The target is V-type ATP synthase subunit A from Bacteroidales.

Target sequence: MRRERRFNKMPVPHLNIRIVQRGKEASEQIDILGDDGVPVEYHDRFWKSELIDFVILQQDAFDAVDANTPLDRQRYMYNLVLDICDRKFGFDDFQSCVEFYKSLINLFKQLNYSEWESDKFAEYRARIDEMVAAKESNK

Starting nanobody, numbered sequentially along its chain: QVQLQESGGGLVQPGGSLRLSCAASGSDVSKYWTGWYRQPPGKQREWVATILPKGKTLYADSVKGRFAISRDNAKNTVYLQMNDLKPEDTAVYYCNAYRSGSNSWGQGTQVTVSS

Co-folded model of the target and the binder:
């Protein structure tokens, strides 16, 4: 019997559900009103839900990269993406939001392909930090 | 939450050495991914080196063989030994400590490499 490896092994259902629900609601408003017809915050909510879905799916796909520490890596990656989703970003328009999240997802892809606890992992982790800090609304 | 204070920066000639210190308080720094980052003038902050809780050390390619990160658990302090310094190493150096739910930065220490 084949065992499915999914985010449900990690105890994060409450926060993920809220982010996913907000992303779905935003997607529905974007579909009705168009990309330019909604405040940019709707695009931010949608892309945060996409980022969570990407990270969860990729953790199952890349467990074999470092078979010795797959739970530690999963915990690290889930907490990292949740920390990012809690941040407030200042986007000028919908296009800058899309470009930011597509670039961020690409960095997460590179991070997932990197060996756990390696130079490459630390480098891509640092690039994510810098990209997030550059877009965060300061207070 | 951990608080971090960097020290040991200064002016040094090319080929010289400096040792930076990152004194941690409020939490055990050995529980964190602790590292050094630098921000050169007019550029984005970039990763330099990291020491893991288990003691494994990681380095950016630009500093491998010249810089060494270490930790003294009894002093709750992380060090960056910088050797064979070059003008391109000129930057504000920041200490960072990260673990789930906690990402802390120091205020930075200036390193200037100039003839």
């Amino acid at each position: 019997m084949r065992r499915e490896r999914r985010f449900n092994k990690m105890p994060v259902p409450h926060l993920n559900i809220r982010i996913v629900q907000r992303g779905k609601e935003a997607s529905e408003q974007i579909d009705i009103l168009g990309d330019d017809g909604v405040p940019v915050e709707y695009h931010d909510r949608f892309w945060k839900s996409e980022l969570i879905d990407f990270v969860i799916l990729q953790q199952d796909a890349f467990d074999a990269v470092d078979a010795n520490t797959p739970l530690d890596r999963q915990r690290y990656m889930y907490n990292l993406v949740l920390d990012i989703c809690d941040r407030k970003f200042g986007f000028d328009d919908f296009q800058s939001c899309v470009e930011f999240y597509k670039s961020l997802i690409n960095l997460f892809k590179q991070l997932n392909y990197s060996e756990w606890e390696s130079d490459k992992f630390a480098e891509y982790r640092a690039r994510i930090d810098e990209m997030v800090a550059a877009k965060e609304s300061n207070k | 939450q951990v608080q971090l204070q960097e020290s040991g920066g200064g002016l040094v000639q090319p080929g010289g050495s400096l040792r930076l210190s990152c004194a941690a308080s409020g939490s055990d720094v050995s529980k964190y991914w602790t590292g050094w980052y630098r921000q050169p003038p007019g550029k984005q902050r970039e990763w330099v080196a990291t020491i893991l809780p288990k003691g494994k050390t990681l380095y950016a390619d630009s500093v491998k063989g010249r810089f060494a990160i270490s930790r003294d658990n009894a002093k709750n302090t992380v060090y960056l030994q910088m050797n064979d310094l070059k003008p391109e190493d000129t930057a504000v150096y920041y200490c960072n400590a990260y673990r789930s739910g906690s990402n802390s930065w120091g205020q930075g220490t200036q390193v200037t490499v100039s003839s």

All structures and effects on binding described here are computed by a model, and none is measured.

Q: What happens when G101N gives the binder's CDR3 glycine an amide side chain?

A: The mutation is predicted to be strongly deleterious. Gly101 only grazes target Asp83, and with asparagine there the model cannot place the binder reliably. The loop may need glycine's small size or its backbone freedom. The starting design remains the running best.

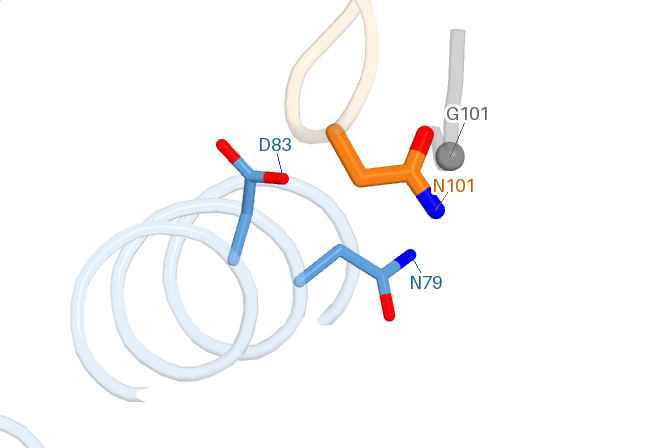
G101N is shown near target Asn79 and Asp83, with the old residue in gray, the new one in orange and the target's residues in blue. Throughout, dashed lines are the polar contacts of just the one model drawn; the text goes by what most predictions agree on, which may be fewer bonds.

Q: How does W33R, an exchange of tryptophan for arginine in CDR1, fare?

A: It is predicted to weaken binding greatly and is dropped. Binder Trp33 lies against target Tyr76, Trp116, Glu117 and Phe121, whereas the variant has no dependable binding geometry. Arginine could in principle pair with the glutamate, but this mostly aromatic patch probably needs a broad ring.

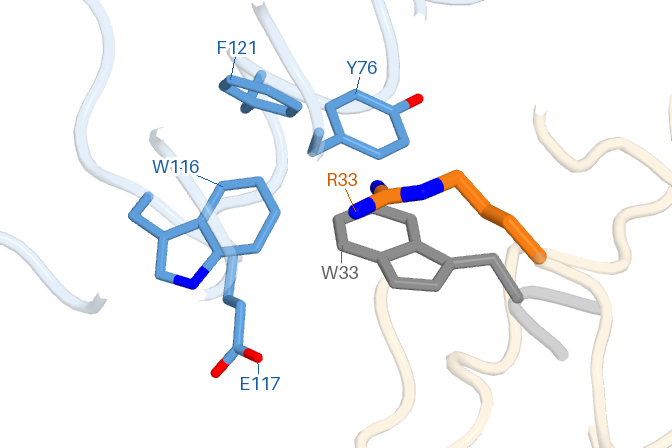
W33R is shown with target Tyr76, Trp116, Glu117 and Phe121.

Q: What does G101S, which puts a small hydroxyl side chain in CDR3, do?

A: This variant is inferior by the score, so glycine stays. The glancing contact with target Asp83 gives way to no consistent contact at all. Serine costs less than asparagine does, which suggests that the penalty here grows with side-chain size.

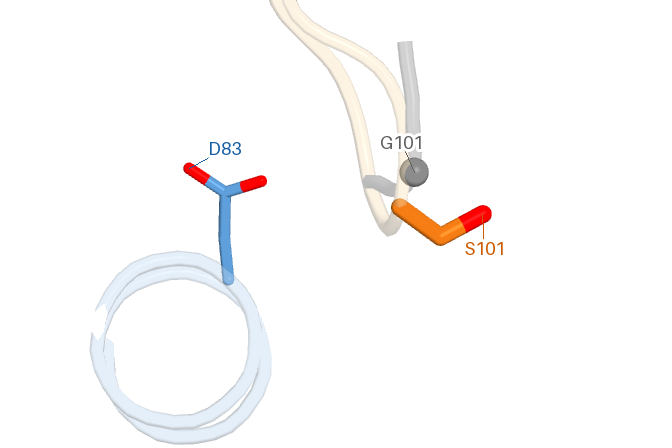
G101S is shown beside target Asp83.

Q: L52Y replaces a CDR2 leucine with tyrosine. What is the effect?

A: The change is computed to be highly unfavorable and is not kept. Binder Leu52 rests against target Glu117, but with tyrosine no convincing complex emerges. A long, rigid ring may fit poorly where the branched leucine sits.

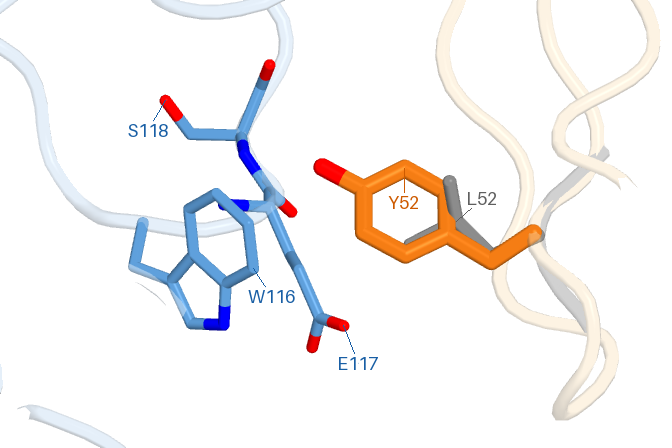
The L52Y variant is laid onto the earlier design's pose, near target Trp116, Glu117 and Ser118.

Q: How does the design respond to N103E, which adds a negative charge to CDR3?

A: Binding is predicted to weaken sharply, and the running best is unchanged. Binder Asn103 brushes target Arg87, Arg125 and Asp129, while the glutamate variant cannot be positioned with confidence. The two arginines might welcome an acid, but repulsion from the aspartate may outweigh that attraction.

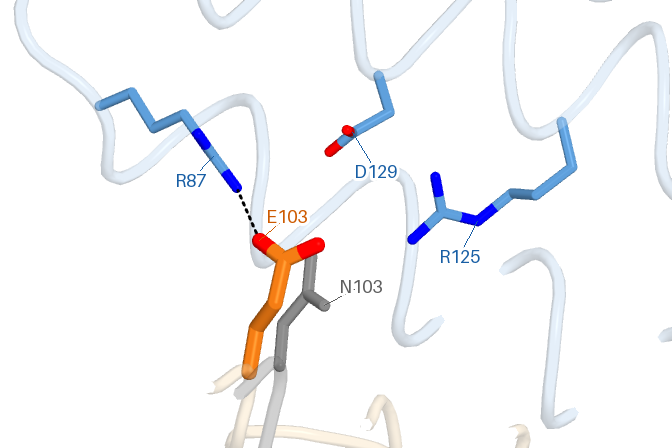
N103E is shown among target Arg87, Arg125 and Asp129.

Q: What follows from L58N, a swap of leucine for a polar residue of similar size in CDR2?

A: The variant is far inferior by the score and is set aside. Binder Leu58 lies along target Glu117, Ser118 and Asp119, and with asparagine the binder's placement becomes uncertain. Even polar residues expose carbon atoms, and leucine probably fits closely against those.

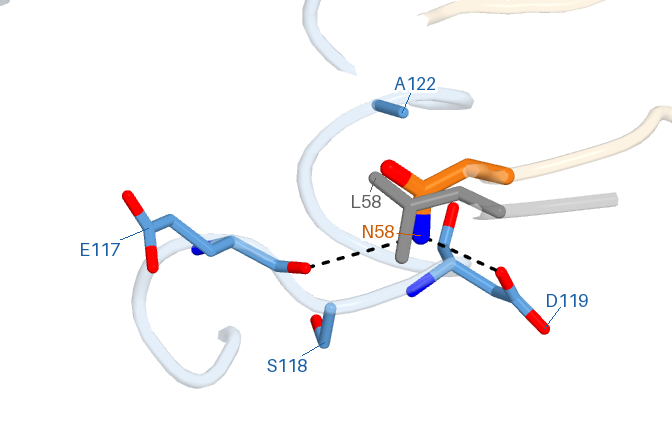
L58N is shown with target Glu117, Ser118, Asp119 and Ala122.

Q: Y98V trades a CDR3 tyrosine for valine. How does it compare with the running best?

A: It is predicted to be severely deleterious, so tyrosine is retained. Binder Tyr98 leans on target Tyr76, and the valine variant yields no trustworthy arrangement of the two chains. Valine is hydrophobic too, but is likely too short to stand in for the ring.

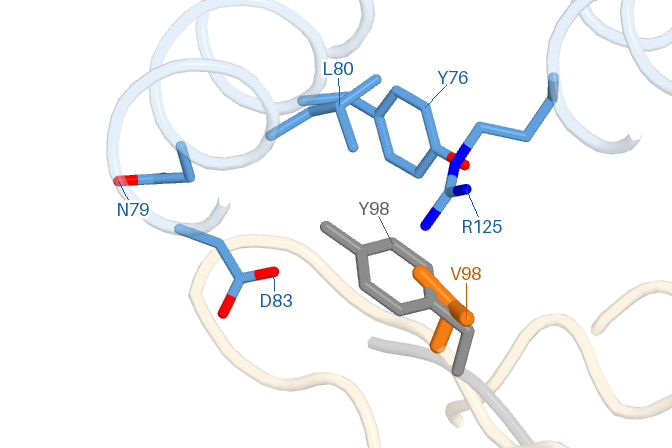
Y98V is shown with target Tyr76, Asn79, Leu80, Asp83 and Arg125.

Q: What is the result of L58E, which places a carboxylate in CDR2?

A: The mutation is computed to be very unfavorable and is discarded. Leucine's contact with target Glu117, Ser118 and Asp119 gives way to an unresolved binding mode. Glutamate would remove nonpolar surface and bring a negative charge toward two acids, and either could contribute.

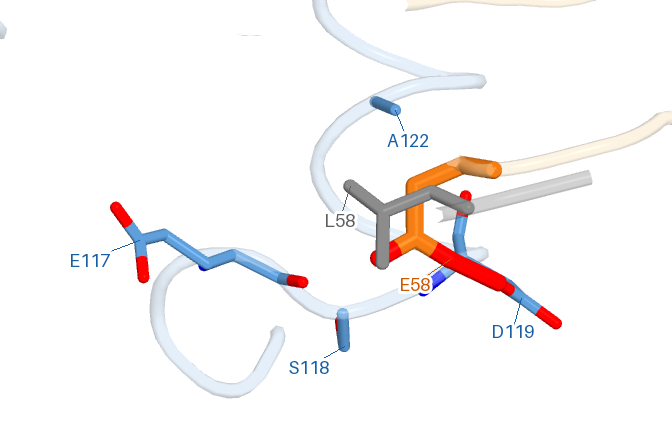
L58E is shown beside target Glu117, Ser118, Asp119 and Ala122.

Q: How does L52Q, from leucine to glutamine in CDR2, turn out?

A: It is predicted to weaken binding substantially, leaving the starting design in place. Leucine sits against target Glu117, while the glutamine variant finds no reliable docking position. Since tyrosine also fares badly, leucine's compact nonpolar shape may matter more than the ability to form hydrogen bonds.

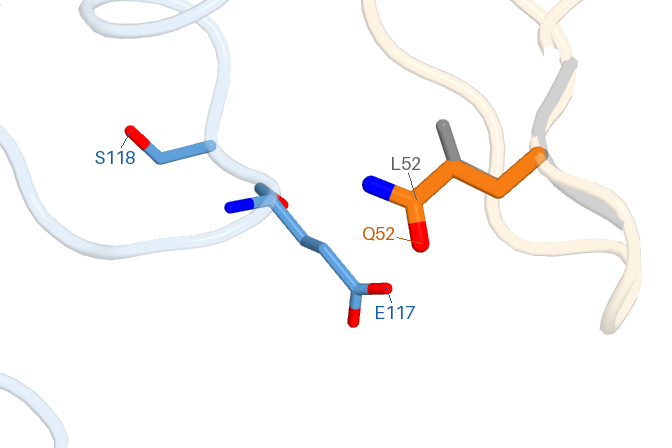
The L52Q variant is superimposed on the earlier design's pose, with target Glu117 and Ser118.

Q: K54H changes a CDR2 lysine to histidine. What happens?

A: The variant is superior by the score and becomes the running best. Binder Lys54 has no lasting contact with the target, whereas histidine lightly touches target Glu117. Elsewhere, the backbone of binder Gly101 gains a hydrogen bond to target Asp83. The local contact alone explains little, so the benefit may come partly from a small shift in how the whole binder sits.

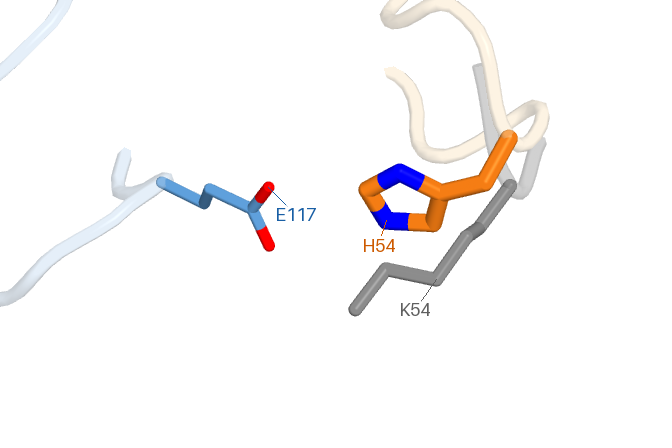
K54H is shown next to target Glu117.

Q: With His54 carried forward, what does N103D in CDR3 do?

A: It is predicted to be deleterious and is not adopted. In the running best, binder Asn103 forms a hydrogen bond with target Asp129. Aspartate instead makes a salt bridge to target Arg87, but sits close to the like charge of Asp129. As with glutamate, the acidic neighbor seems to matter most: asparagine can donate a hydrogen bond to it, and a carboxylate cannot.

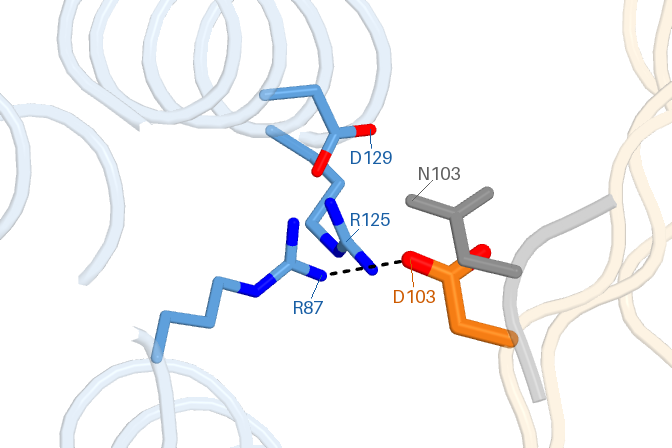
N103D is shown with target Arg87, Arg125 and Asp129.

Q: What comes of L58Y, which introduces an aromatic ring in CDR2?

A: The mutation is computed to be strongly unfavorable, and leucine stays. Binder Leu58 now touches target Ala122 as well as Glu117, Ser118 and Asp119. With tyrosine the model settles on no credible complex, perhaps because the ring is too bulky for that space.

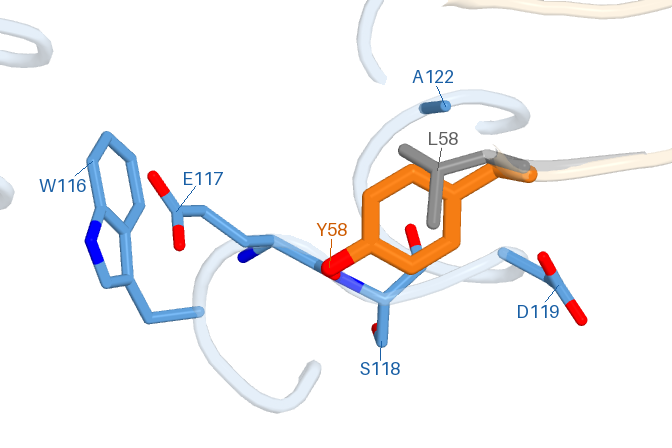
The L58Y variant is overlaid on the earlier design's pose, near target Trp116, Glu117, Ser118, Asp119 and Ala122.

Q: How does L58N behave in a binder that carries His54?

A: It is far inferior by the score here too and is rejected. Asparagine hydrogen-bonds to target Asp119 and the backbone of Glu117. It retains leucine's packing against target Asp119 and Ala122, but not against Glu117 and Ser118, and binder Arg45 loses its salt bridge to target Glu130. The new hydrogen bonds apparently fail to repay these losses, possibly because they only replace bonds to water.

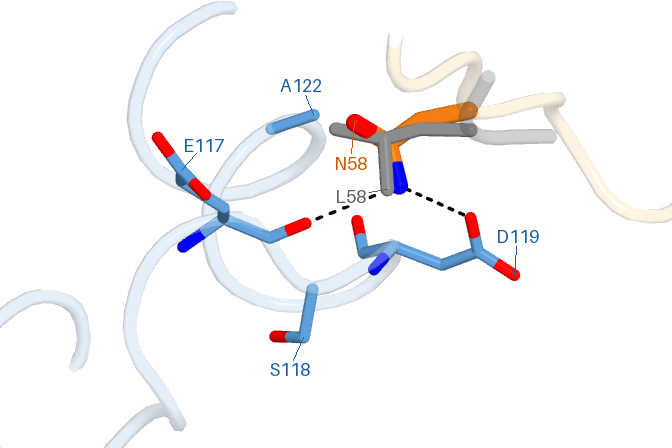
L58N is shown alongside target Glu117, Ser118, Asp119 and Ala122.

Q: What is the effect of W33R in CDR1 when made on the His54 design?

A: Binding is again predicted to weaken greatly, so tryptophan is kept. Its ring contacts target Tyr76, Trp116, Glu117 and Phe121, and arginine leaves the binder without a well-defined position. The same result in two backgrounds supports the idea that binder Trp33 is an anchor.

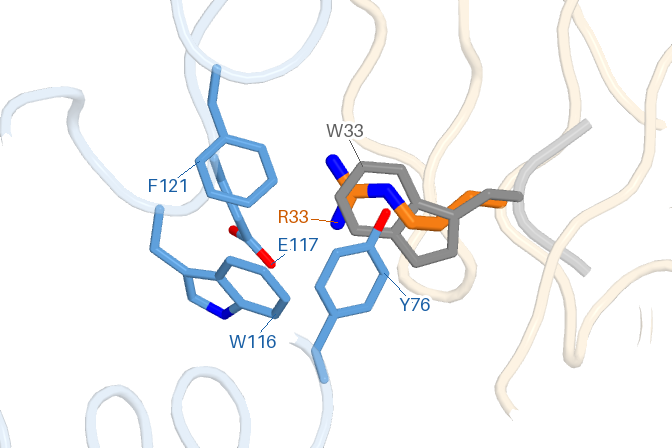
W33R is shown against target Tyr76, Trp116, Glu117 and Phe121.

Q: L52F exchanges one hydrophobic CDR2 residue for another. How does it fare?

A: The exchange is predicted to be highly deleterious and is dropped. Leucine meets target Glu117, but the phenylalanine variant cannot be docked with any certainty. Phenylalanine lacks tyrosine's hydroxyl, so added polarity cannot explain every loss at this position, and shape is the likelier common cause.

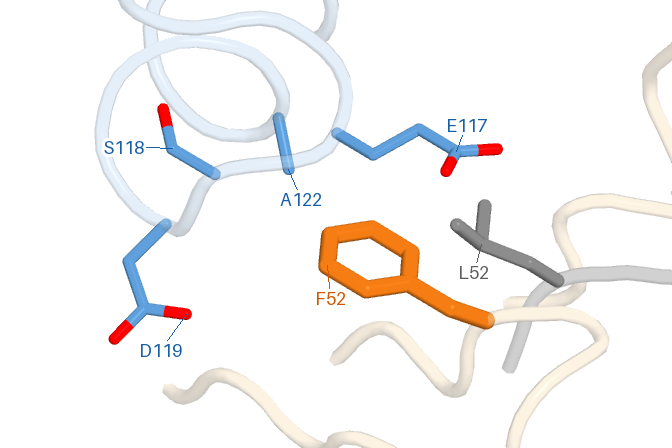
L52F is shown with target Glu117, Ser118, Asp119 and Ala122.

Q: What happens when Y98R puts a positive charge in CDR3?

A: The variant is computed to be very unfavorable, and the running best stands. Binder Tyr98 now nestles against target Tyr76 and Arg125 and hydrogen-bonds to Asp83. Arginine forms a salt bridge with target Asp129 but approaches the positive Arg125. Binder Trp33 also loses contact with target Tyr76, and binder Gly101 loses its backbone bond to target Asp83. Together with the valine result, this suggests that tyrosine helps hold the surrounding interface in place.

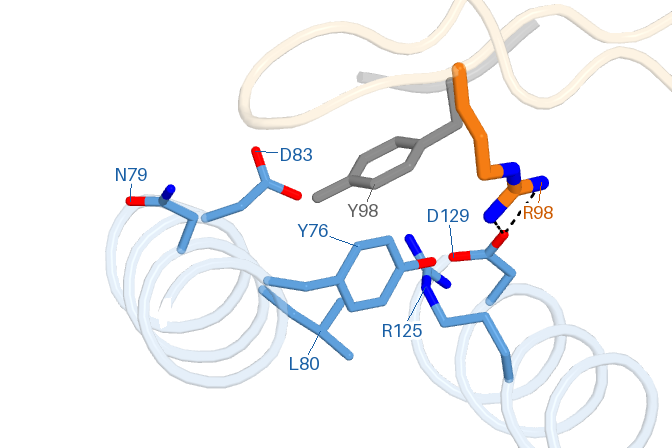
Y98R is shown among target residues including Tyr76, Asp83, Arg125 and Asp129.

Q: T50M gives CDR2 a longer, less polar side chain. What does it change?

A: The mutation is predicted to be about neutral and is not carried forward. Binder Thr50 scarcely reaches target Ala122, while methionine packs against it. The added contact may be offset by the cost of ordering a flexible side chain.

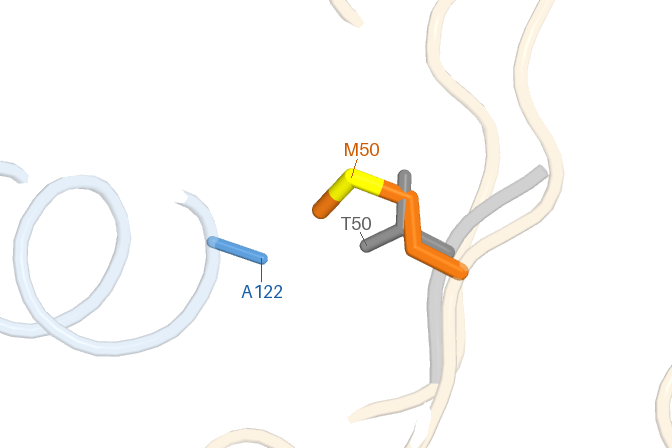
T50M is shown beside target Ala122.

Q: How does S100Y, from serine to tyrosine in CDR3, compare with the running best?

A: It is predicted to strengthen binding and is kept. Binder Ser100 rests on target Asn79 alone, whereas tyrosine spans Asn79 and Asp83. Binder Tyr98 also gains packing against target Asp83. The larger side chain probably covers helix surface that serine cannot reach.

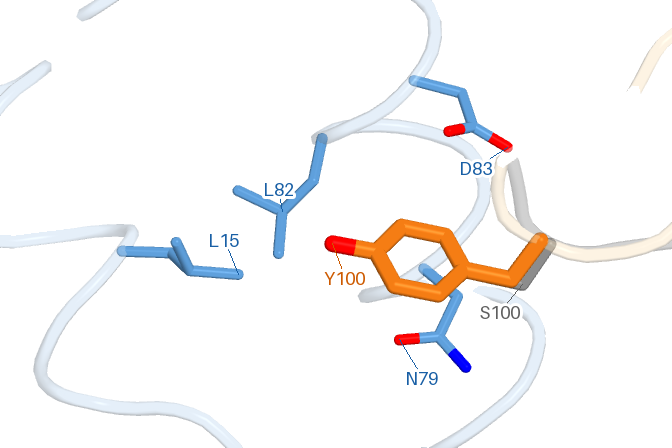
S100Y is shown with target Leu15, Asn79, Leu82 and Asp83.

The best design overall carries K54H and S100Y. It is far superior to the starting design by the score, although its predicted interface is only moderately confident.

Final sequence: QVQLQESGGGLVQPGGSLRLSCAASGSDVSKYWTGWYRQPPGKQREWVATILPHGKTLYADSVKGRFAISRDNAKNTVYLQMNDLKPEDTAVYYCNAYRYGSNSWGQGTQVTVSS

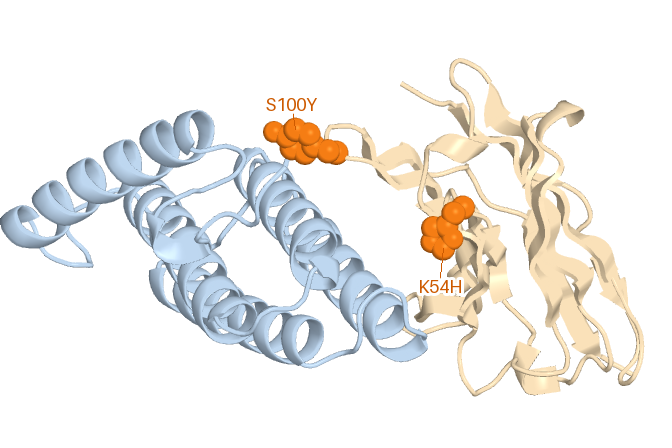
The whole final complex is shown with the target in pale blue, the binder in pale orange and the side chains that differ from the start as orange spheres.

Against this target, the predictions favor a binder with well-fitted aromatic and aliphatic side chains, even though much of the site is acidic. Binder Trp33 covers target Tyr76, Trp116, Glu117 and Phe121, and binder Tyr98 links target Tyr76, Asp83 and Arg125. Binder Leu52 rests on target Glu117, and binder Leu58 on the stretch from Glu117 to Asp119. Every replacement tried at these four positions carries a large predicted cost, whether the leucines become aromatic or polar.

Around that core, the predictions favor histidine at binder position 54, which hydrogen-bonds to target Glu117 in the final model, and tyrosine at 100, across target Asn79 and Asp83. They prefer glycine at 101, with its backbone bonded to target Asp83, and neutral asparagine at 103, facing target Asp129. Position 50 accepts threonine or methionine. The binder's framework adds modelled packing through Tyr37 and Trp47, and salt bridges from Arg45 to target Glu130 and from Lys64 to target Asp119, though no mutation tests these directly.

The changes to avoid in the binder are arginine in place of the aromatics at 33 and 98, valine at 98, rings or polar groups at 52 and 58, added bulk at 101 and an acid at 103. On this surface, a new salt bridge or hydrogen bond is not predicted to pay off when it brings like charges together or sacrifices existing packing.